The target is a dehydrogenase from Streptomyces, or possibly one domain of it, and its partner is a helical minibinder of 65 residues.

Target sequence: MSASSSGPVGSWTGTVSYDKQVDAYTANFADDGSVSMDTEKSSGSGNWTATESDAFHFTVREVFKGQQISPTGKTVAYIQIEVDARLSGSEFSGSGKATVYGTDGSVVYSTVAETTARRSG

Starting binder: QLVFPPSLSKEERERLENLLKEPSGFLYILFRGFLEELAKTPEGRKFAEAFRKRFREVVEERRKQ

The site on the target combines strands and loops. The strands supply aromatic and aliphatic residues such as Y18, F64, I79, V100 and Y109, along with polar Q21, D23 and T39. The loops supply D19, E40, K41 and a stretch running from Q68 to G73. All structures and binding outcomes described here are computed by a prediction model, not measured.

Each variant is compared with the reference, the best design so far. At first this is the starting binder, which the model cannot place on the target with confidence.

The first variant combines R15Y in the binder's first helix with V59L in its third. Neither old residue has contacts that can be assigned. The predicted consequence is weakened binding. The variant also lacks a reliable pose, so there is no structural explanation to offer.

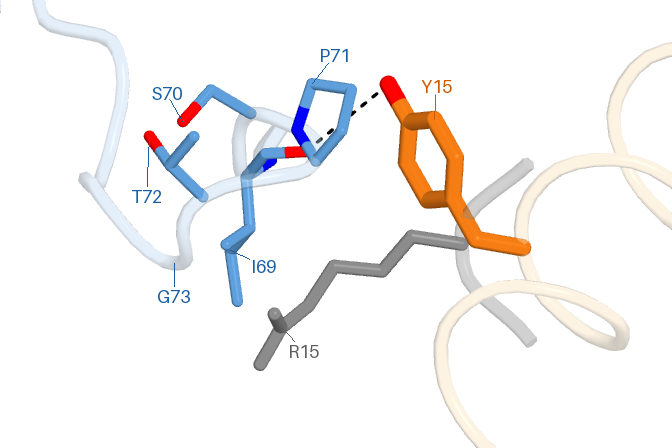
R15Y is shown near target I69 to G73, with the old side chain gray, the new one orange and the target's residues blue. Here and below, any dashes link polar atoms that lie close in one sampled model; the description keeps to bonds found in a majority of the models.

Next come F26Y and E36K, both in the binder's second helix and both without known contacts beforehand. In this variant, predicted recognition of the target is better, and it becomes the reference. There is now a pose to read: Y26 rests against target D23 and T39, while K36 only grazes target Y109. A ring bearing a hydroxyl may suit those polar neighbors, but the two swaps arrive together and neither can take the credit alone.

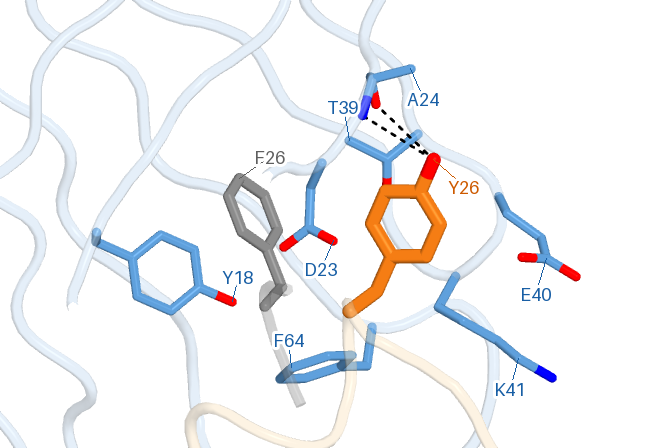
F26Y is shown with target Y18, D23, T39, K41, F64 and nearby residues.

L27E changes a leucine in the second helix that lies against target K41, F64 and Q68. With this swap, the modelled complex seems much more loosely bound, and no dependable pose remains. Glutamate could in principle pair with K41, but putting a charge beside the F64 ring probably costs more than such a pairing would return.

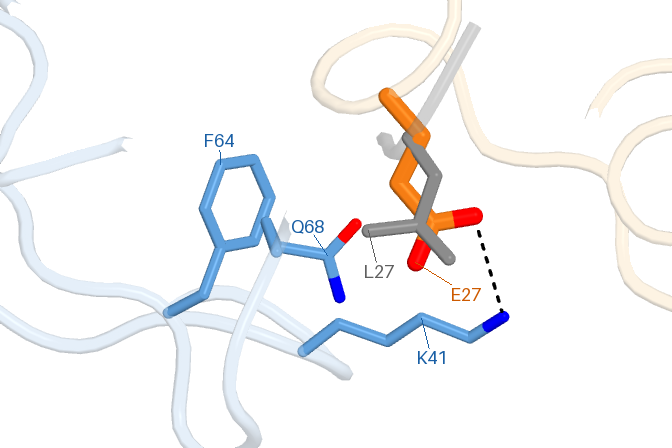
L27E is shown with target K41, F64 and Q68.

Farther along the same helix, F34V replaces a ring that sits on target P71 and T72. The variant looks like a far worse binder than the reference in the prediction, and its placement is uncertain. Aromatic rings pack well against proline. Valine is likely too short to cover that surface, and its branched shape is also less favorable in a helix.

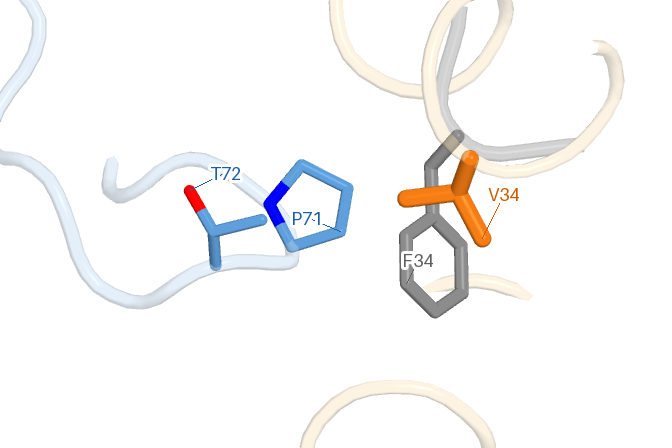
F34V is shown with target P71 and T72.

G25N adds a side chain near the start of the second helix, where glycine makes a backbone hydrogen bond to target Y18. For this binder, the computed association is disfavored relative to the reference. N25 keeps the same hydrogen bond, so the contacts do not explain the decline. One possibility is that the backbone comes so close to the target here that a side chain is awkward to fit.

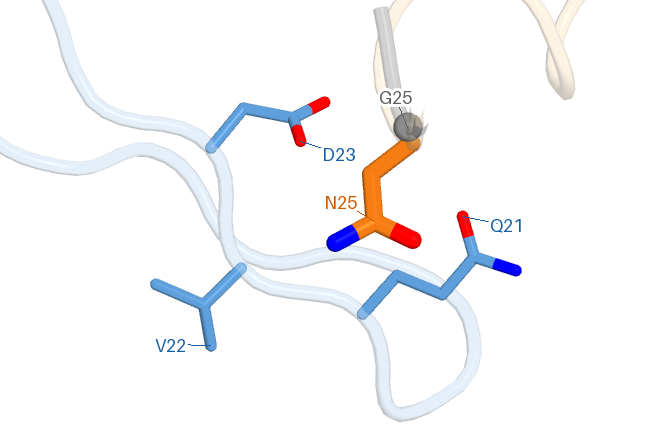
G25N is shown with target Q21, V22 and D23.

In the first helix, R15W replaces an arginine that lies along target I69 and P71 and hydrogen bonds to the backbone of P71. Given this swap, predicted binding drops sharply, and the model no longer settles on a pose. Tryptophan offers plenty of surface, but its rigid ring probably cannot reproduce the reach and bonding geometry of arginine.

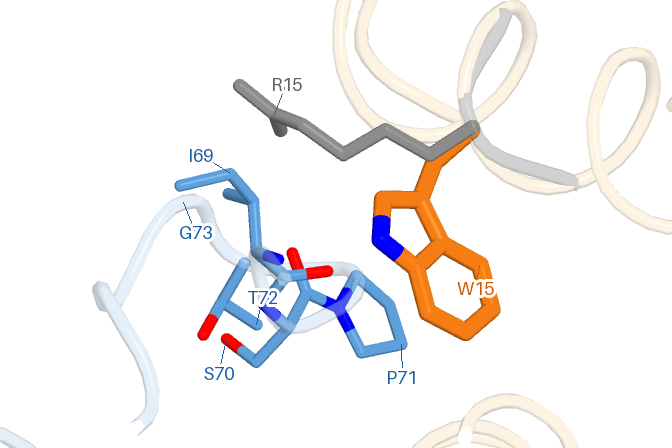
R15W, laid onto the earlier design's pose, is shown with target I69 to G73.

L27F returns to the binder leucine that touches target K41, F64 and Q68, this time keeping it nonpolar. The computed consequence is weakened binding, with no trustworthy pose. The loss is smaller than with glutamate, which suggests that hydrophobic character matters here but that size and shape matter too.

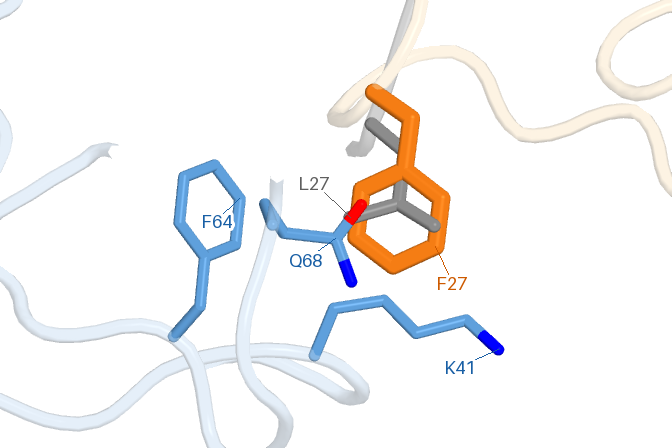
L27F is shown with target K41, F64 and Q68.

R15D puts a short acid in place of the binder arginine that contacts target I69 and bonds to the P71 backbone. In this variant, modelled recognition of the target is much poorer, and the pose is unresolved. Aspartate cannot donate a hydrogen bond to a backbone carbonyl and has little length to pack with. Like tryptophan, it suggests that the position needs a long, flexible donor.

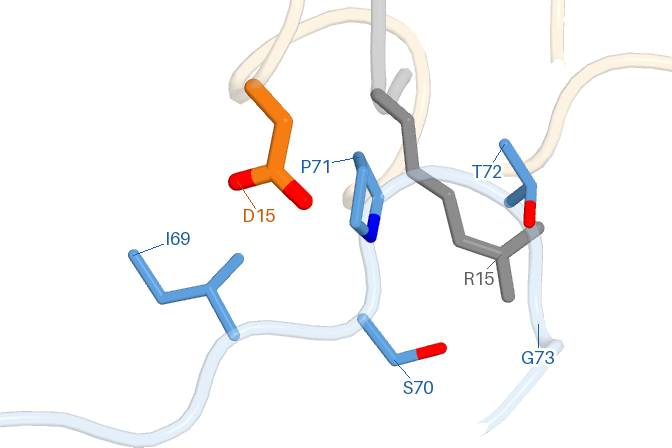
R15D is shown with target I69 to G73.

The next variant combines E12H, L30F and F34Q. Binder E12 only brushes target P71 and T72, where F34 packs, while L30 nestles among target F64, Q68, V76 and V100. With these swaps, the predicted complex seems far more loosely bound and has no reliable arrangement. Crowding at position 30 and loss of the ring at 34 are both plausible causes, but they cannot be separated from each other or from E12H.

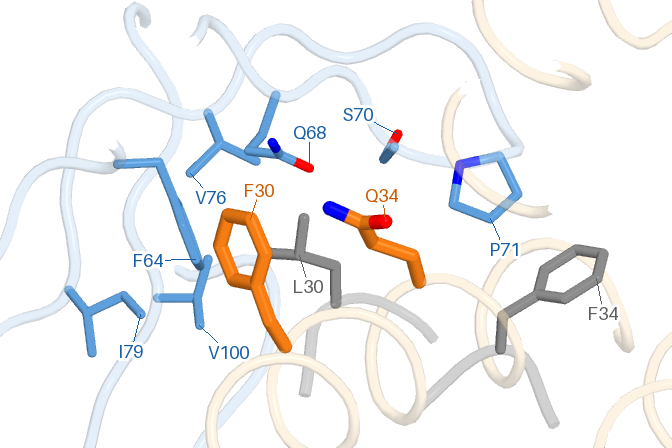
L30F and F34Q are shown with target F64, Q68, P71, V76, V100 and nearby residues.

R32E reverses a charge in the second helix, where the arginine lies against target D19 and Y109 and forms a salt bridge with D19. By prediction, the variant looks like a far better binder than the reference, and it takes over that role. E32 still touches both residues, but now holds a negative charge close to D19, and binder L27 loses its contact with target K41. These contacts do not explain the gain. The swap might instead help the binder's own helix, where K36 sits one turn away, but that is conjecture.

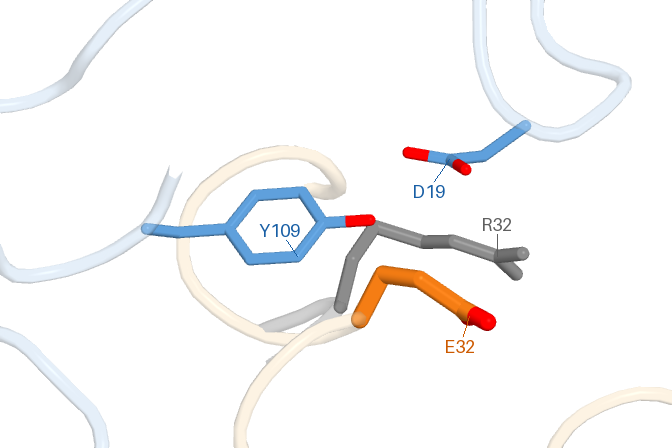
R32E is shown with target D19 and Y109.

L30P, E32Q and F55W are then tried together. Binder L30 sits among target F64, Q68, V76 and V100, E32 lies by D19 and Y109, and F55, in the third helix, skims Q21. The computed association is strongly disfavored relative to the reference, and the binder cannot be placed with confidence. Proline is the natural suspect, since it disrupts helical hydrogen bonding and removes a well-packed leucine, though this variant does not isolate it.

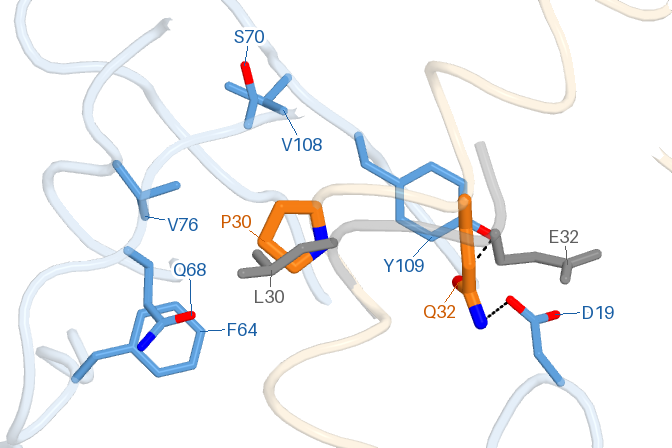
L30P and E32Q are shown with target D19, F64, Q68, V76, Y109 and nearby residues.

Y26M exchanges a ring for a flexible chain. In the current reference, binder Y26 touches target D23, T39 and K41 and makes a backbone hydrogen bond to D23. Given this swap, modelled binding falls steeply. M26 keeps that bond and contacts target Y18, D23, E62, F64 and I79, but leaves T39 and K41. Elsewhere, binder L27 regains target K41, and G25 loses its bond to Y18. The methionine may shift how the helix sits, although the contacts give no clear reason for so large a loss.

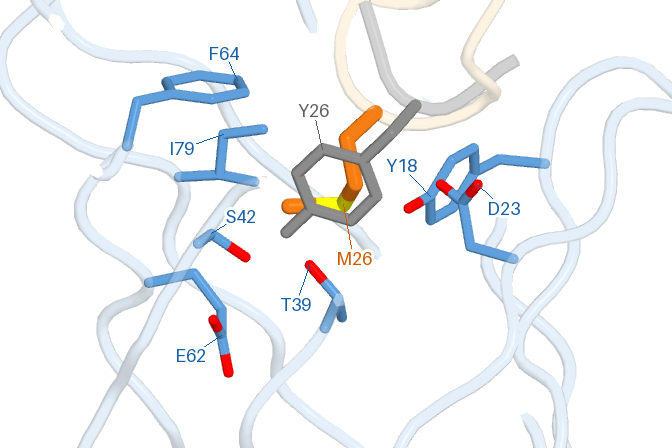
Y26M is shown with target Y18, D23, T39, S42, E62, F64 and I79.

Another variant joins Y26M with Y28R and F34Y, all in the second helix. Beforehand, binder Y26 lies on target D23, T39 and K41, Y28 on Q21, and F34 on P71 and T72. In this variant, predicted recognition is better, and all three swaps pass into the new reference. M26 now fits among target Y18, D23, T39, S42, F64 and I79. R28 touches D19 and Q21 and hydrogen bonds to the D19 backbone, while Y34 keeps the ring on P71 and T72.

Other contacts move too. Binder R15 trades target I69 for G73, L16 reaches P71, and E22 gains a backbone hydrogen bond to K41, while G25 loses its bond to Y18 and L27 leaves Q68. Since Y26M fared badly alone, the gain presumably depends on Y28R, F34Y or both, perhaps because they seat the helix in a way that suits methionine.

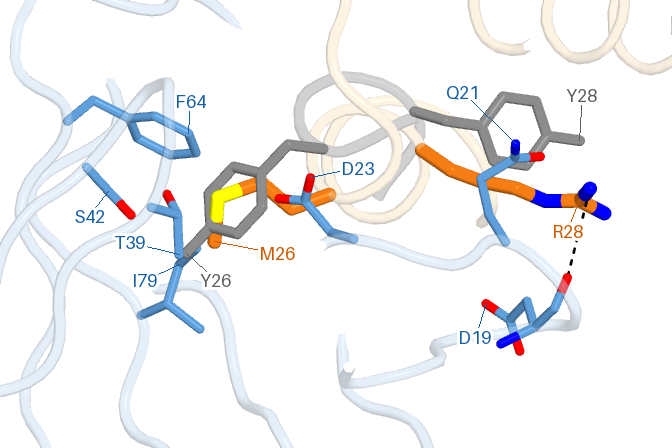
Y26M and Y28R are shown with target D19, Q21, D23, T39, S42, F64 and I79.

R15S, L19S and G25S introduce serine at three binder positions. R15 bonds to the target's P71 backbone and packs against P71 and G73. L19 has only glancing contact with target Q68 and P71, as does G25 with Q21, V22 and D23. With these swaps, the computed complex seems much more loosely bound and loses its defined pose. This agrees with the earlier changes at 15 and 25, though any of the three swaps could contribute.

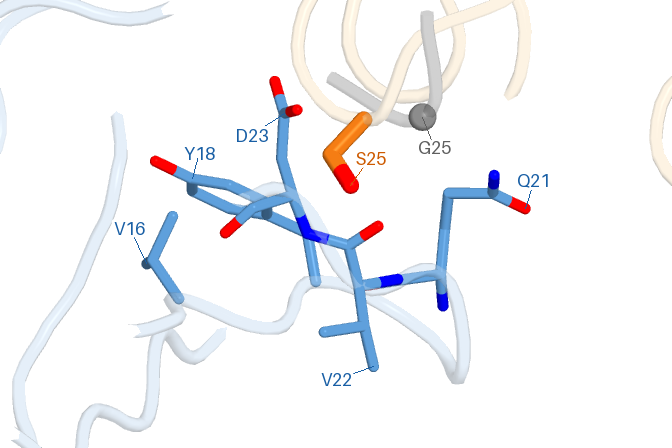
G25S is shown with target V16, Y18, Q21, V22 and D23.

E22Y alters the binder loop leading into the second helix, where E22 makes a backbone hydrogen bond to target K41. The variant looks like a much worse binder than the reference in the model, which finds no convincing placement. A backbone bond need not depend on the side chain, so the cause is unclear. Tyrosine may reshape the loop, or the acid may have been useful near the positive K41.

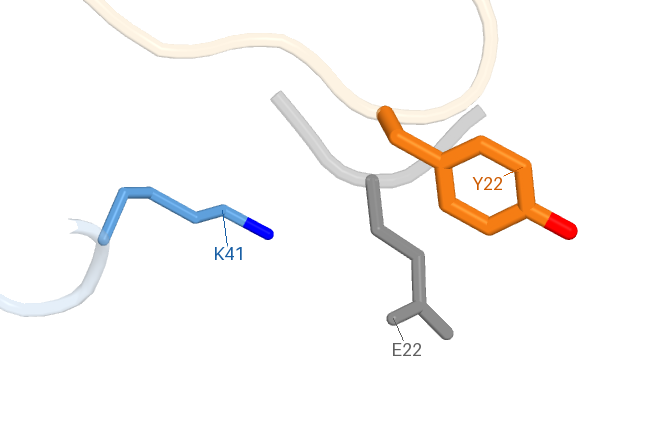
E22Y is shown with target K41.

G25E, L27G and R56E are combined next. Binder G25 lightly touches target Q21, V22 and D23, L27 leans on F64, and R56 in the third helix just reaches Q21. The predicted association is heavily disfavored relative to the reference, and the pose is undetermined. An acid near D23 could be repelled, and glycine at 27 removes nonpolar packing and may loosen the helix, but the individual effects are unknown.

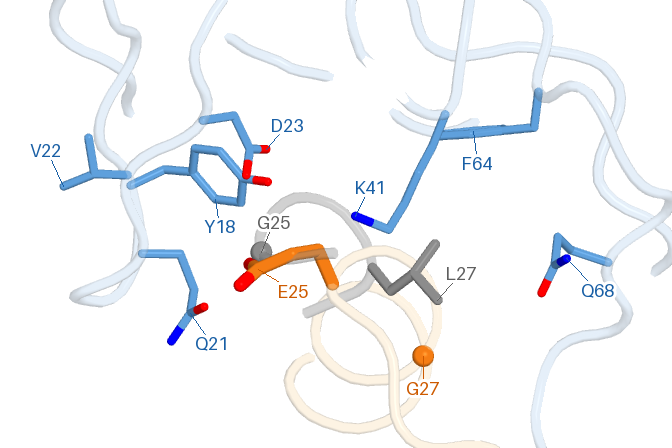
G25E and L27G are shown with target Y18, Q21, V22, D23, K41, F64 and Q68.

The best design overall carries F26M, Y28R, R32E, F34Y and E36K relative to the start. It is predicted to bind far better than the starting binder, with a confidently modelled interface.

Final binder: QLVFPPSLSKEERERLENLLKEPSGMLRILFEGYLKELAKTPEGRKFAEAFRKRFREVVEERRKQ

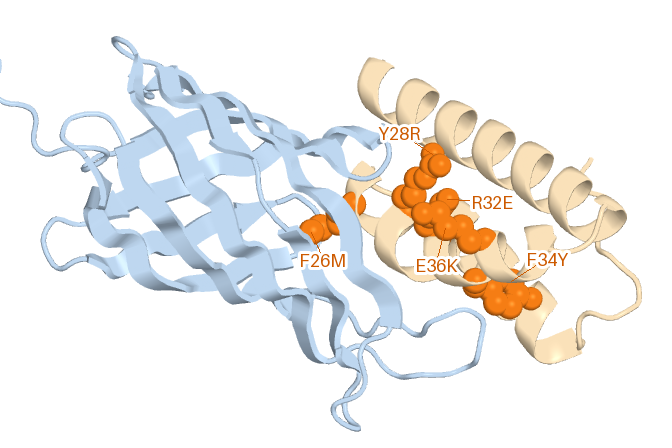
The whole final complex is shown with the target pale blue, the binder pale orange and the side chains that differ from the start as orange spheres.

The predictions favor a binder whose second helix lays nonpolar side chains across the target's strands. M26, L27, I29 and L30 together cover target Y18, F64, V76, I79 and V100. Leucine is preferred at 27 over an acid or a larger ring, and leucine at 30 is worth keeping, though it was only changed alongside other positions. Methionine at 26 is favored only in the company of R28 and Y34.

At the target's P71 loop, the predictions favor an aromatic ring at binder position 34 and arginine at 15 to bond to the backbone, with L16 and F31 adding packing. On the D19 and Y109 side, they favor glutamate over arginine at 32, despite the lost salt bridge. R28 and K36 add hydrogen bonds to the D19 backbone and Y109, respectively, though neither was tested alone. At the edge, binder F55 rests on target Q21, and R62 pairs with E40 while lying near the like-charged K41.

The changes to avoid, by these predictions, are replacing G25, putting tyrosine in place of E22, giving up the arginine at 15 or the ring at 34, and probably placing proline within the second helix.